The target was a mannose-6-phosphate isomerase-like protein (cupin superfamily) from Actinomycetes.

Target sequence: MLTKITPAAEAASLDEYWSQRVLTAANGNLFKVAKGLGSTRWHAHDDQDETFLMLAGTLTVHLRDGSVELTPGDLLVIPRGVEHRPEAAGEARFLLVGPEVTSTEAGGKPA

Starting nanobody, numbered sequentially along the chain: DVQLQASGGGSVQAGGSLRLSCVASQNINSFQYMGWYRQVPGSQRERVALILPHVTDYAGSVEGRFTISRDNAKNSIYLQMNNLKPEDSAVYYCRAVSSPSYWGQGTQVTVSS

The predicted pose of the binder on its target:
């Protein structure tokens, strides 16, 4: 029997900002949710591309050469090695896809 | 602190089987997921398999030959490796992912042709 997951509900139940909860896995990818408020530090992931899919709120992803604003339904792939800094003026909730949890090995990504 | 004790490595001829075990020092339900990784000298560590309570996932190179499993009562995960090939030779590590992540000591698997 297959079990449906509702990423928006999982994201809404999170206790911490910028901390990923793993929902499921397939084809070498983890499907994770997080919520954000404020900003992280500048960072990059040298060993994976990272996909954001917006669920609620607005997330501004700062890049060294510009910024991309994500609203619900938007998707952005950040290639490996590309520095970025997500920022949310109000609570933002999003799905992340990639082979590894990007917040747990180094902890959360505090502002 | 969490300790992970991996065992079950060894030498085997191609086509053979091995079963790796990893025992955690605490309840494995407390981790987000666990997995097996392998590393050949001079290369980056690669994930071979992972397990969540209701989901497993495998690297394409081992799909259909390797099976990851867990036993909550024994705080253990396992990797059953069937139809082994020389390219499966590596040091195998178990991992428990939470905040922070924990790694076991490696166990060598050597597959001769």
């Amino acid at each position: 029997m297959l079990t449906k997951i509702t990423p928006a509900a999982e994201a809404a139940s999170l206790d911490e900002y910028w901390s990923q909860r793993v929902l499921t896995a397939a084809n070498g990818n983890l499907f994770k949710v997080a919520k954000g408020l404020g900003s992280t530090r500048w960072h990059a992931h040298d060993d994976q591309d990272e996909t954001f899919l917006m669920l609620a709120g607005t997330l501004t992803v700062h890049l060294r050469d510009g910024s991309v604003e994500l609203t619900p339904g938007d998707l952005l792939v950040i290639p490996r090695g590309v520095e970025h800094r997500p920022e949310a003026a109000g609570e933002a909730r999003f799905l992340l896809v990639g082979p590894e949890v990007t917040s747990t090995e180094a902890g959360g990504k505090p502002a | 602190d969490v300790q992970l004790q991996a065992s079950g490595g060894g030498s085997v001829q191609a086509g053979g089987s091995l079963r790796l075990s990893c025992v955690a020092s605490q309840n494995i339900n407390s981790f987000q997921y666990m997995g097996w990784y392998r590393q050949v000298p001079g290369s980056q560590r690669e994930r071979v398999a992972l397990i969540l309570p209701h989901v497993t996932d495998y690297a394409g190179s081992v799909e259909g030959r390797f099976t990851i499993s867990r036993d909550n009562a024994k705080n253990s995960i396992y990797l059953q490796m069937n139809n082994l090939k020389p390219e499966d030779s590596a040091v195998y590590y178990c991992r428990a992912v939470s905040s922070p992540s924990y790694w076991g000591q490696g166990t060598q698997v050597t597959v001769s042709s």

All structures and binding changes reported here were predicted computationally, and none was observed experimentally.

## Step 1: S99K

Ser99, in the binder's CDR3, only grazed target Gly107. Per the model, S99K probably left recognition of the target intact. The lysine formed a salt bridge with target Glu16 and a hydrogen bond to Ser19, but these brought no clear advantage, and the starting design remained the baseline.

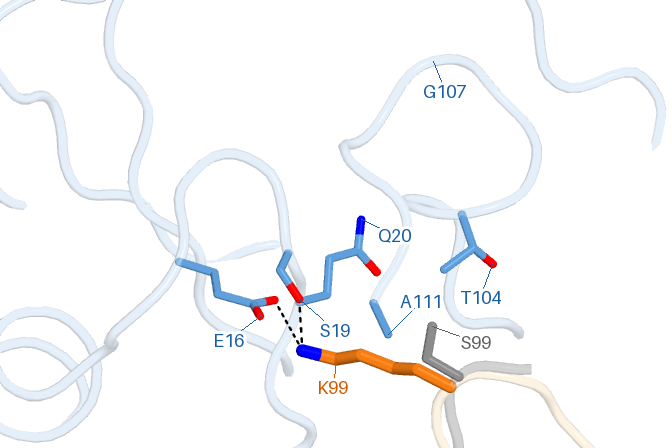
S99K is shown with target Glu16, Ser19 and Gly107, with the old side chain gray, the new one orange and target residues blue. Dashes in these pictures mark polar contacts in a single prediction; only those that persist from model to model count as bonds in the text.

## Step 2: P100F

Pro100, also in CDR3, had no persistent target contact. The predicted verdict on P100F was an equivalent binder. The phenylalanine found no lasting partner either, and binder Leu50 lost its packing on target Ala25. The substitution was not kept.

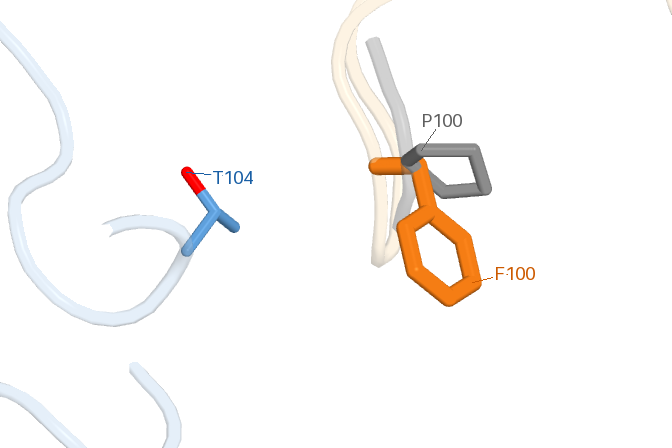
P100F is shown with target Thr104.

## Step 3: S99K and P100S

These substitutions replaced Ser99, at the edge of target Gly107, and the unengaged Pro100. Together they were expected to strengthen the complex, and the variant became the baseline. Lys99 paired with target Glu16, while Ser100 brushed Glu105. Binder Leu52 gained packing on target Thr24, and Leu50 lost Ala25. Since S99K alone had been neutral, removing the rigid proline may have helped the loop accommodate the salt bridge.

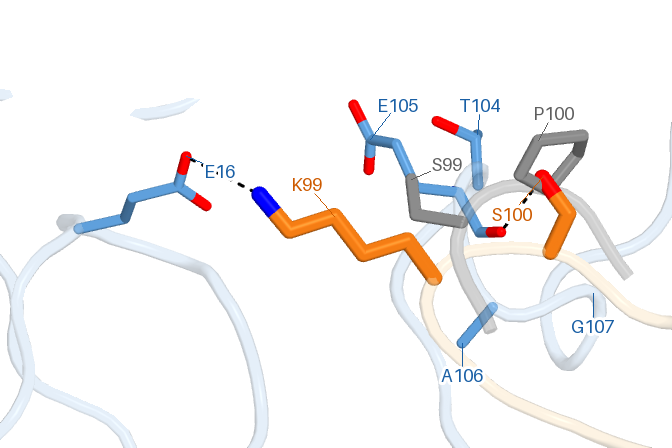
S99K and P100S are shown with target Glu16, Glu105 and Gly107.

## Step 4: V55M and K99I

Val55 in CDR2 lay lightly against target Thr24 and Ala25, and Lys99 held the salt bridge to Glu16. The model indicated that V55M with K99I probably impaired recognition severely. No reliable binding arrangement emerged, and both were discarded. Isoleucine cannot pair with a carboxylate, but its effect could not be separated from that of the methionine.

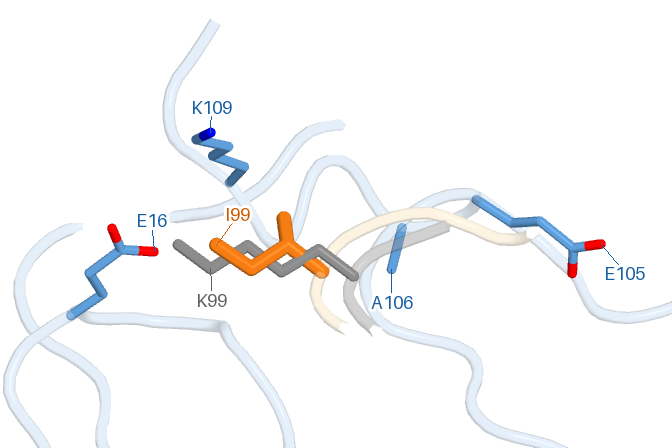
K99I is shown with target Glu16, Glu105, Ala106 and Lys109.

## Step 5: L52I and D57S

In CDR2, Leu52 packed on target Thr24, while Asp57 rested on Ala26 and hydrogen-bonded to the backbone of Asn27 and Gly28. The variant carrying L52I and D57S was predicted to be a much poorer binder and was dropped. Ile52 still met Thr24, and binder Tyr33 gained a hydrogen bond to target Glu100, but Ser57 merely skimmed Ala25. Losing the backbone hydrogen bonds was a plausible cause, although neither substitution was tested alone.

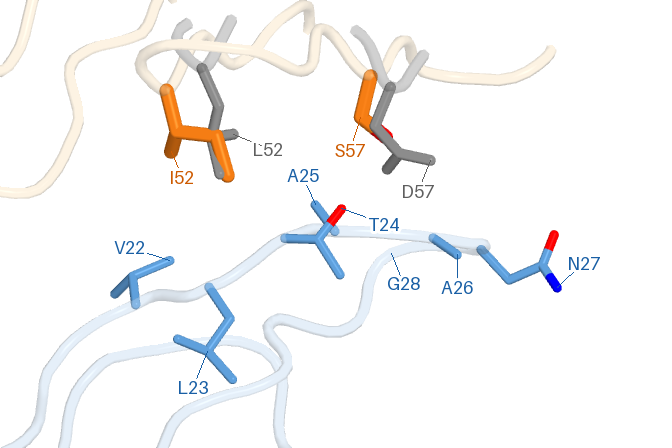
L52I and D57S are shown with target Thr24, Ala25, Ala26, Asn27 and Gly28.

## Step 6: V55T

Val55 had marginal contact with target Thr24 and Ala25. V55T was expected to leave the complex essentially unchanged. Threonine, similar in shape, kept the same light contacts, and binder Leu52 added packing on Ala25. The hydroxyl apparently offered little here, and valine was retained.

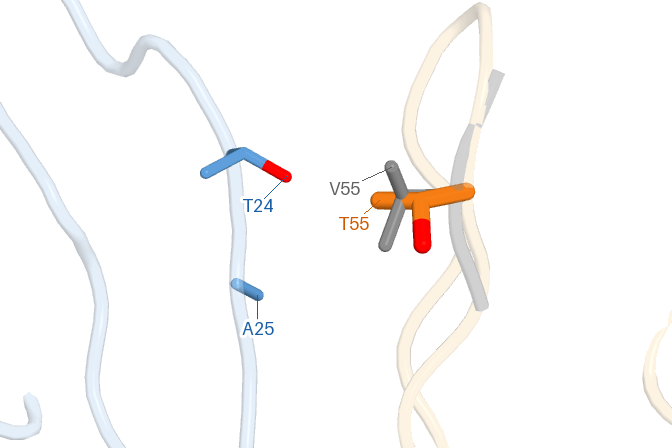
V55T is shown with target Thr24 and Ala25.

## Step 7: Q32R

Gln32 in CDR1 hydrogen-bonded to the backbone of target Gln20 and Val22 and packed against Val22. According to the model, Q32R probably disrupted recognition badly. The binder could not be placed with confidence, and Gln32 stayed. A glutamine amide both donates and accepts hydrogen bonds, which suits an exposed backbone, whereas the longer, charged arginine only donates and probably could not fill that role.

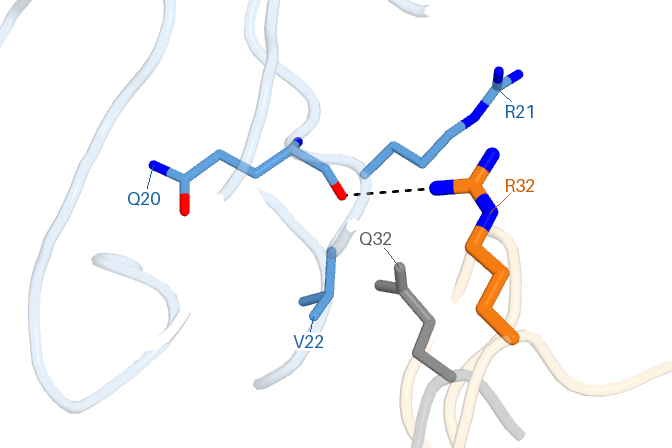
Q32R is shown with target Gln20, Arg21 and Val22.

## Step 8: V55R

Val55, on the fringe of target Thr24 and Ala25, was next replaced by arginine. The computed verdict was a comparable binder. Arg55 packed on Ala25 and hydrogen-bonded to its backbone. Binder Asp57 also gained packing on Ala25, and Tyr33 a hydrogen bond to target Glu100. The cost of ordering a flexible side chain may have offset these additions, and the baseline stood.

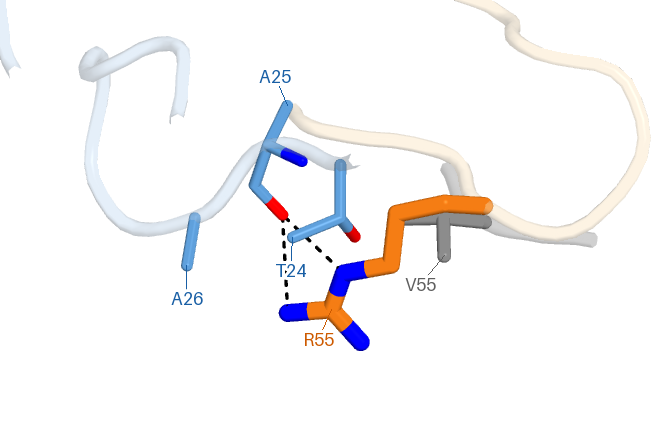
V55R is shown with target Thr24, Ala25 and Ala26.

## Step 9: R95K

Arg95 in CDR3 formed a salt bridge with target Glu100. R95K was expected to strengthen the complex and was carried forward. Lysine preserved the bridge, binder Tyr33 and framework Tyr37 regained the hydrogen bonds to Glu100 that they had made in the starting design, and Leu50 packed on target Leu30. The smaller charged group probably left more room for both tyrosines around the carboxylate.

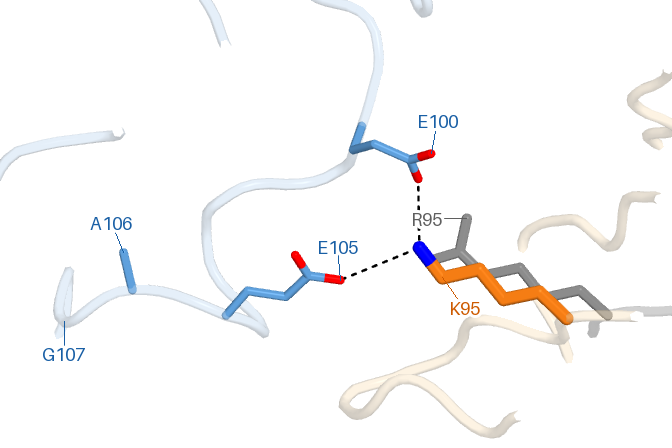
R95K is shown with target Glu100, Glu105, Ala106 and Gly107.

## Step 10: V97Y

Val97 in CDR3 packed against target Val101. Per the model, V97Y probably impaired recognition, and it was not adopted. Tyr97 still contacted Val101, but binder Gln32 lost both its hydrogen bond to the target Gln20 backbone and its packing on Val22. The bulky ring may have shifted the binder enough to loosen CDR1.

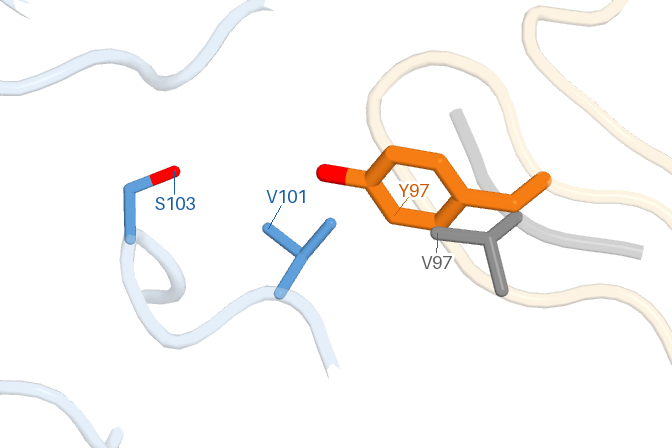
V97Y is shown with target Val101 and Ser103.

## Step 11: L50G

Leu50 in CDR2 made a hydrophobic contact with target Leu30. The L50G variant was judged computationally to be a severely impaired binder. It yielded no dependable complex and was set aside. Removing the whole side chain probably left a cavity and made the supporting binder backbone more flexible.

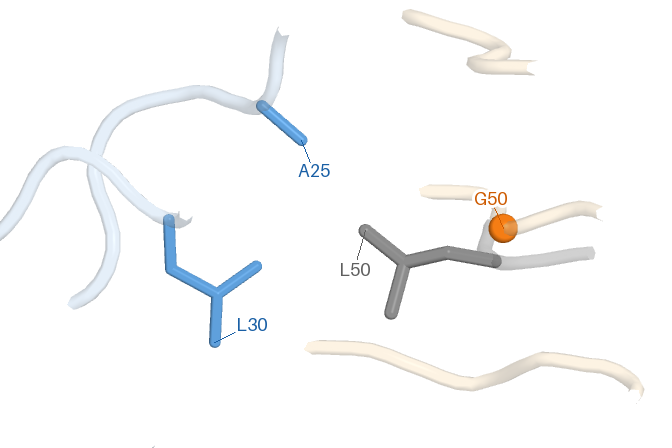
L50G is shown with target Ala25 and Leu30.

## Step 12: L52Y

Leu52 sat against target Val22 and Thr24. L52Y was expected to weaken the complex greatly. The model settled on no trustworthy orientation, so leucine was retained. The rigid aromatic ring may have been too large for the space against this target strand.

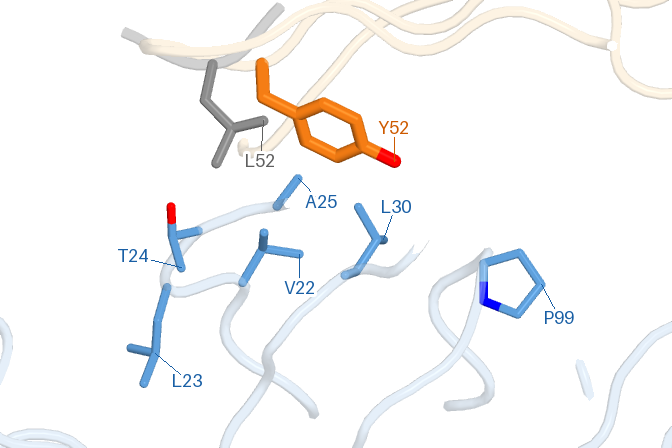
L52Y is shown with target Val22, Thr24, Ala25 and Leu30.

## Step 13: D57E

Asp57 packed on target Ala26 and hydrogen-bonded to the backbone of Asn27 and Gly28. In the model, D57E probably enhanced recognition, and it entered the baseline. Glu57 kept those contacts, adding packing on Ala25 and a hydrogen bond to the Ala26 backbone. The extra methylene probably let the carboxylate reach further into the turn. Binder Leu50 lost its contact with target Leu30, suggesting that this particular contact was dispensable.

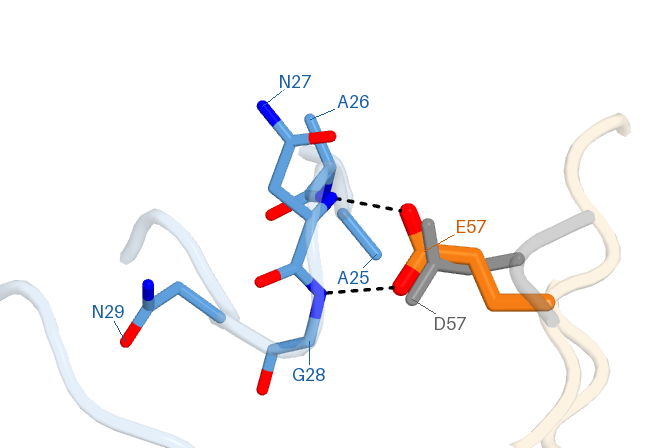
D57E is shown with target Ala25, Ala26, Asn27 and Gly28.

## Step 14: V55A

Val55 still made only slight contact with target Thr24 and Ala25. The predicted verdict on V55A was a poorer binder, and it was rejected. Alanine had no sustained target contact. Because threonine and arginine had been tolerated, the position seemed to need some bulk more than a particular chemistry.

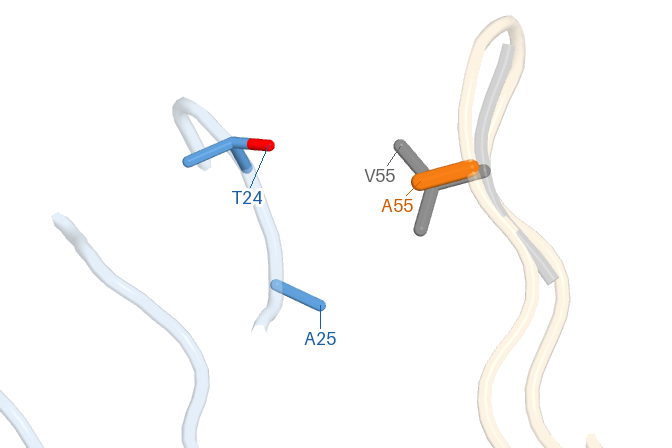
V55A is shown with target Thr24 and Ala25.

## Step 15: V55I

The same valine, beside target Thr24 and Ala25, was changed to isoleucine. V55I was expected to leave the complex about as stable as before. Ile55 packed on Thr24, but bulk beyond that of valine apparently added little, and the baseline was unchanged.

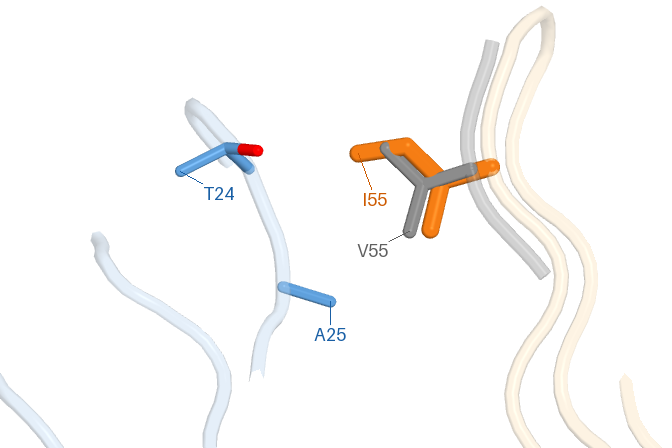
V55I is shown with target Thr24 and Ala25.

## Step 16: Y33H and E57M

Tyr33 in CDR1 packed on target Val22, Leu30 and Val101 and hydrogen-bonded to Glu100 and the Val101 backbone. Glu57 engaged the target from Ala25 to Gly28. Per the model, Y33H with E57M probably caused a large loss of recognition. No credible binding mode was found, and neither was kept. Histidine lacks tyrosine's reach and methionine has no carboxylate, so either or both could have been responsible.

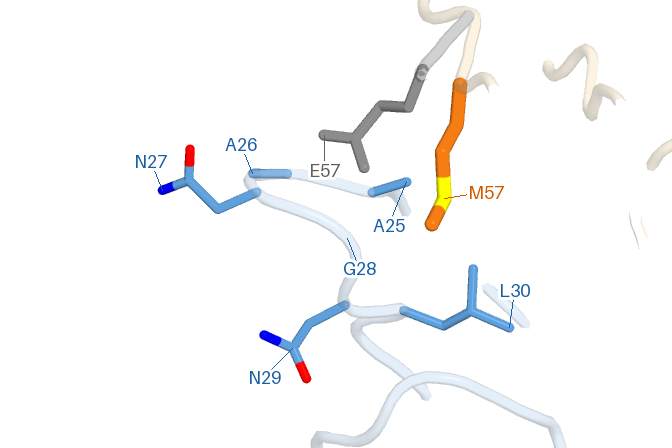
E57M is shown with target Ala25, Ala26, Asn27 and Gly28.

## Step 17: S100F

Binder Ser100 had no lasting target contact in this baseline. The S100F variant was predicted to be an equivalent binder and was not adopted. Phe100 packed on target Thr104 without evident benefit, suggesting that the gain in step 3 did not depend on serine specifically.

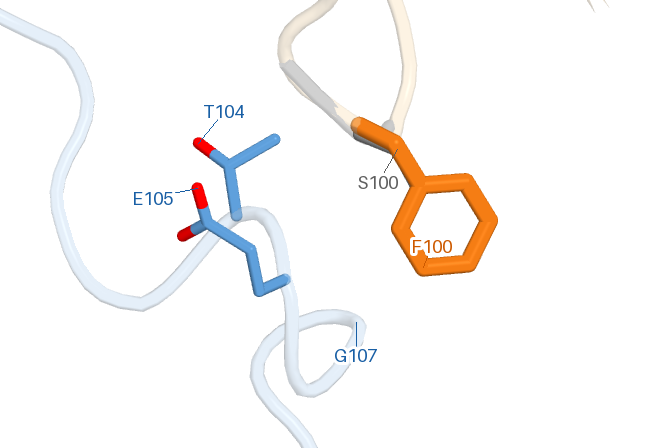
S100F is shown with target Thr104, Glu105 and Gly107.

## Final design and target preferences

The best design, reached at step 13, carried D57E, R95K, S99K and P100S. It was predicted to bind far better than the starting nanobody, with moderate confidence in the modelled interface.

Final sequence: DVQLQASGGGSVQAGGSLRLSCVASQNINSFQYMGWYRQVPGSQRERVALILPHVTEYAGSVEGRFTISRDNAKNSIYLQMNNLKPEDSAVYYCKAVSKSSYWGQGTQVTVSS

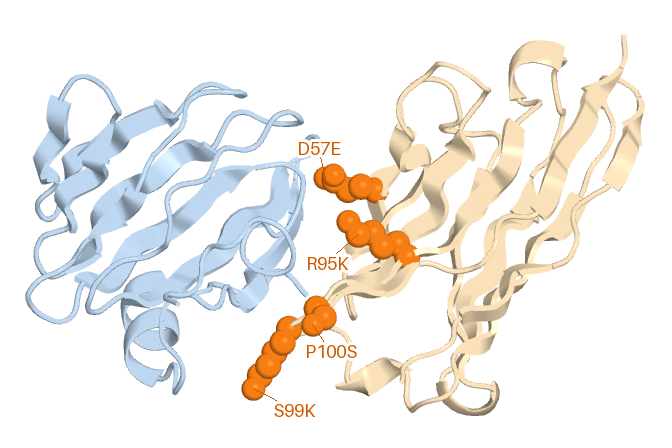
The final complex is shown with the target pale blue, the binder pale orange and the side chains that differ from the start as orange spheres.

The predictions favored surrounding target Glu100 with positive charges and hydrogen-bond donors, supplied by binder Tyr33, Tyr37, Arg47 and Lys95. Lysine outperformed arginine at position 95. Framework Arg47 also hydrogen-bonded to the backbone of target Gly28 and Pro99, although neither it nor Tyr37 was varied. Lys99 added a salt bridge to target Glu16, but was favored only in combination with replacement of binder Pro100.

Exposed target backbone called for polar side chains of suitable length: glutamine at binder position 32 for Gln20 and Val22, and glutamate at 57 for Ala26 through Gly28. The nonpolar surfaces were served by binder Tyr33 on target Val22, Leu30 and Val101, Leu52 on Thr24, and Val97 on Val101. Position 55 accepted valine, threonine, isoleucine or arginine, and position 100 accepted serine or phenylalanine.

The predictions disfavored arginine at binder position 32, tyrosine at 52 or 97, glycine at 50 and alanine at 55. Variants lacking the acid at 57, the tyrosine at 33 or the newly introduced lysine at 99 also fared badly, but each carried a second substitution, so those preferences were less certain.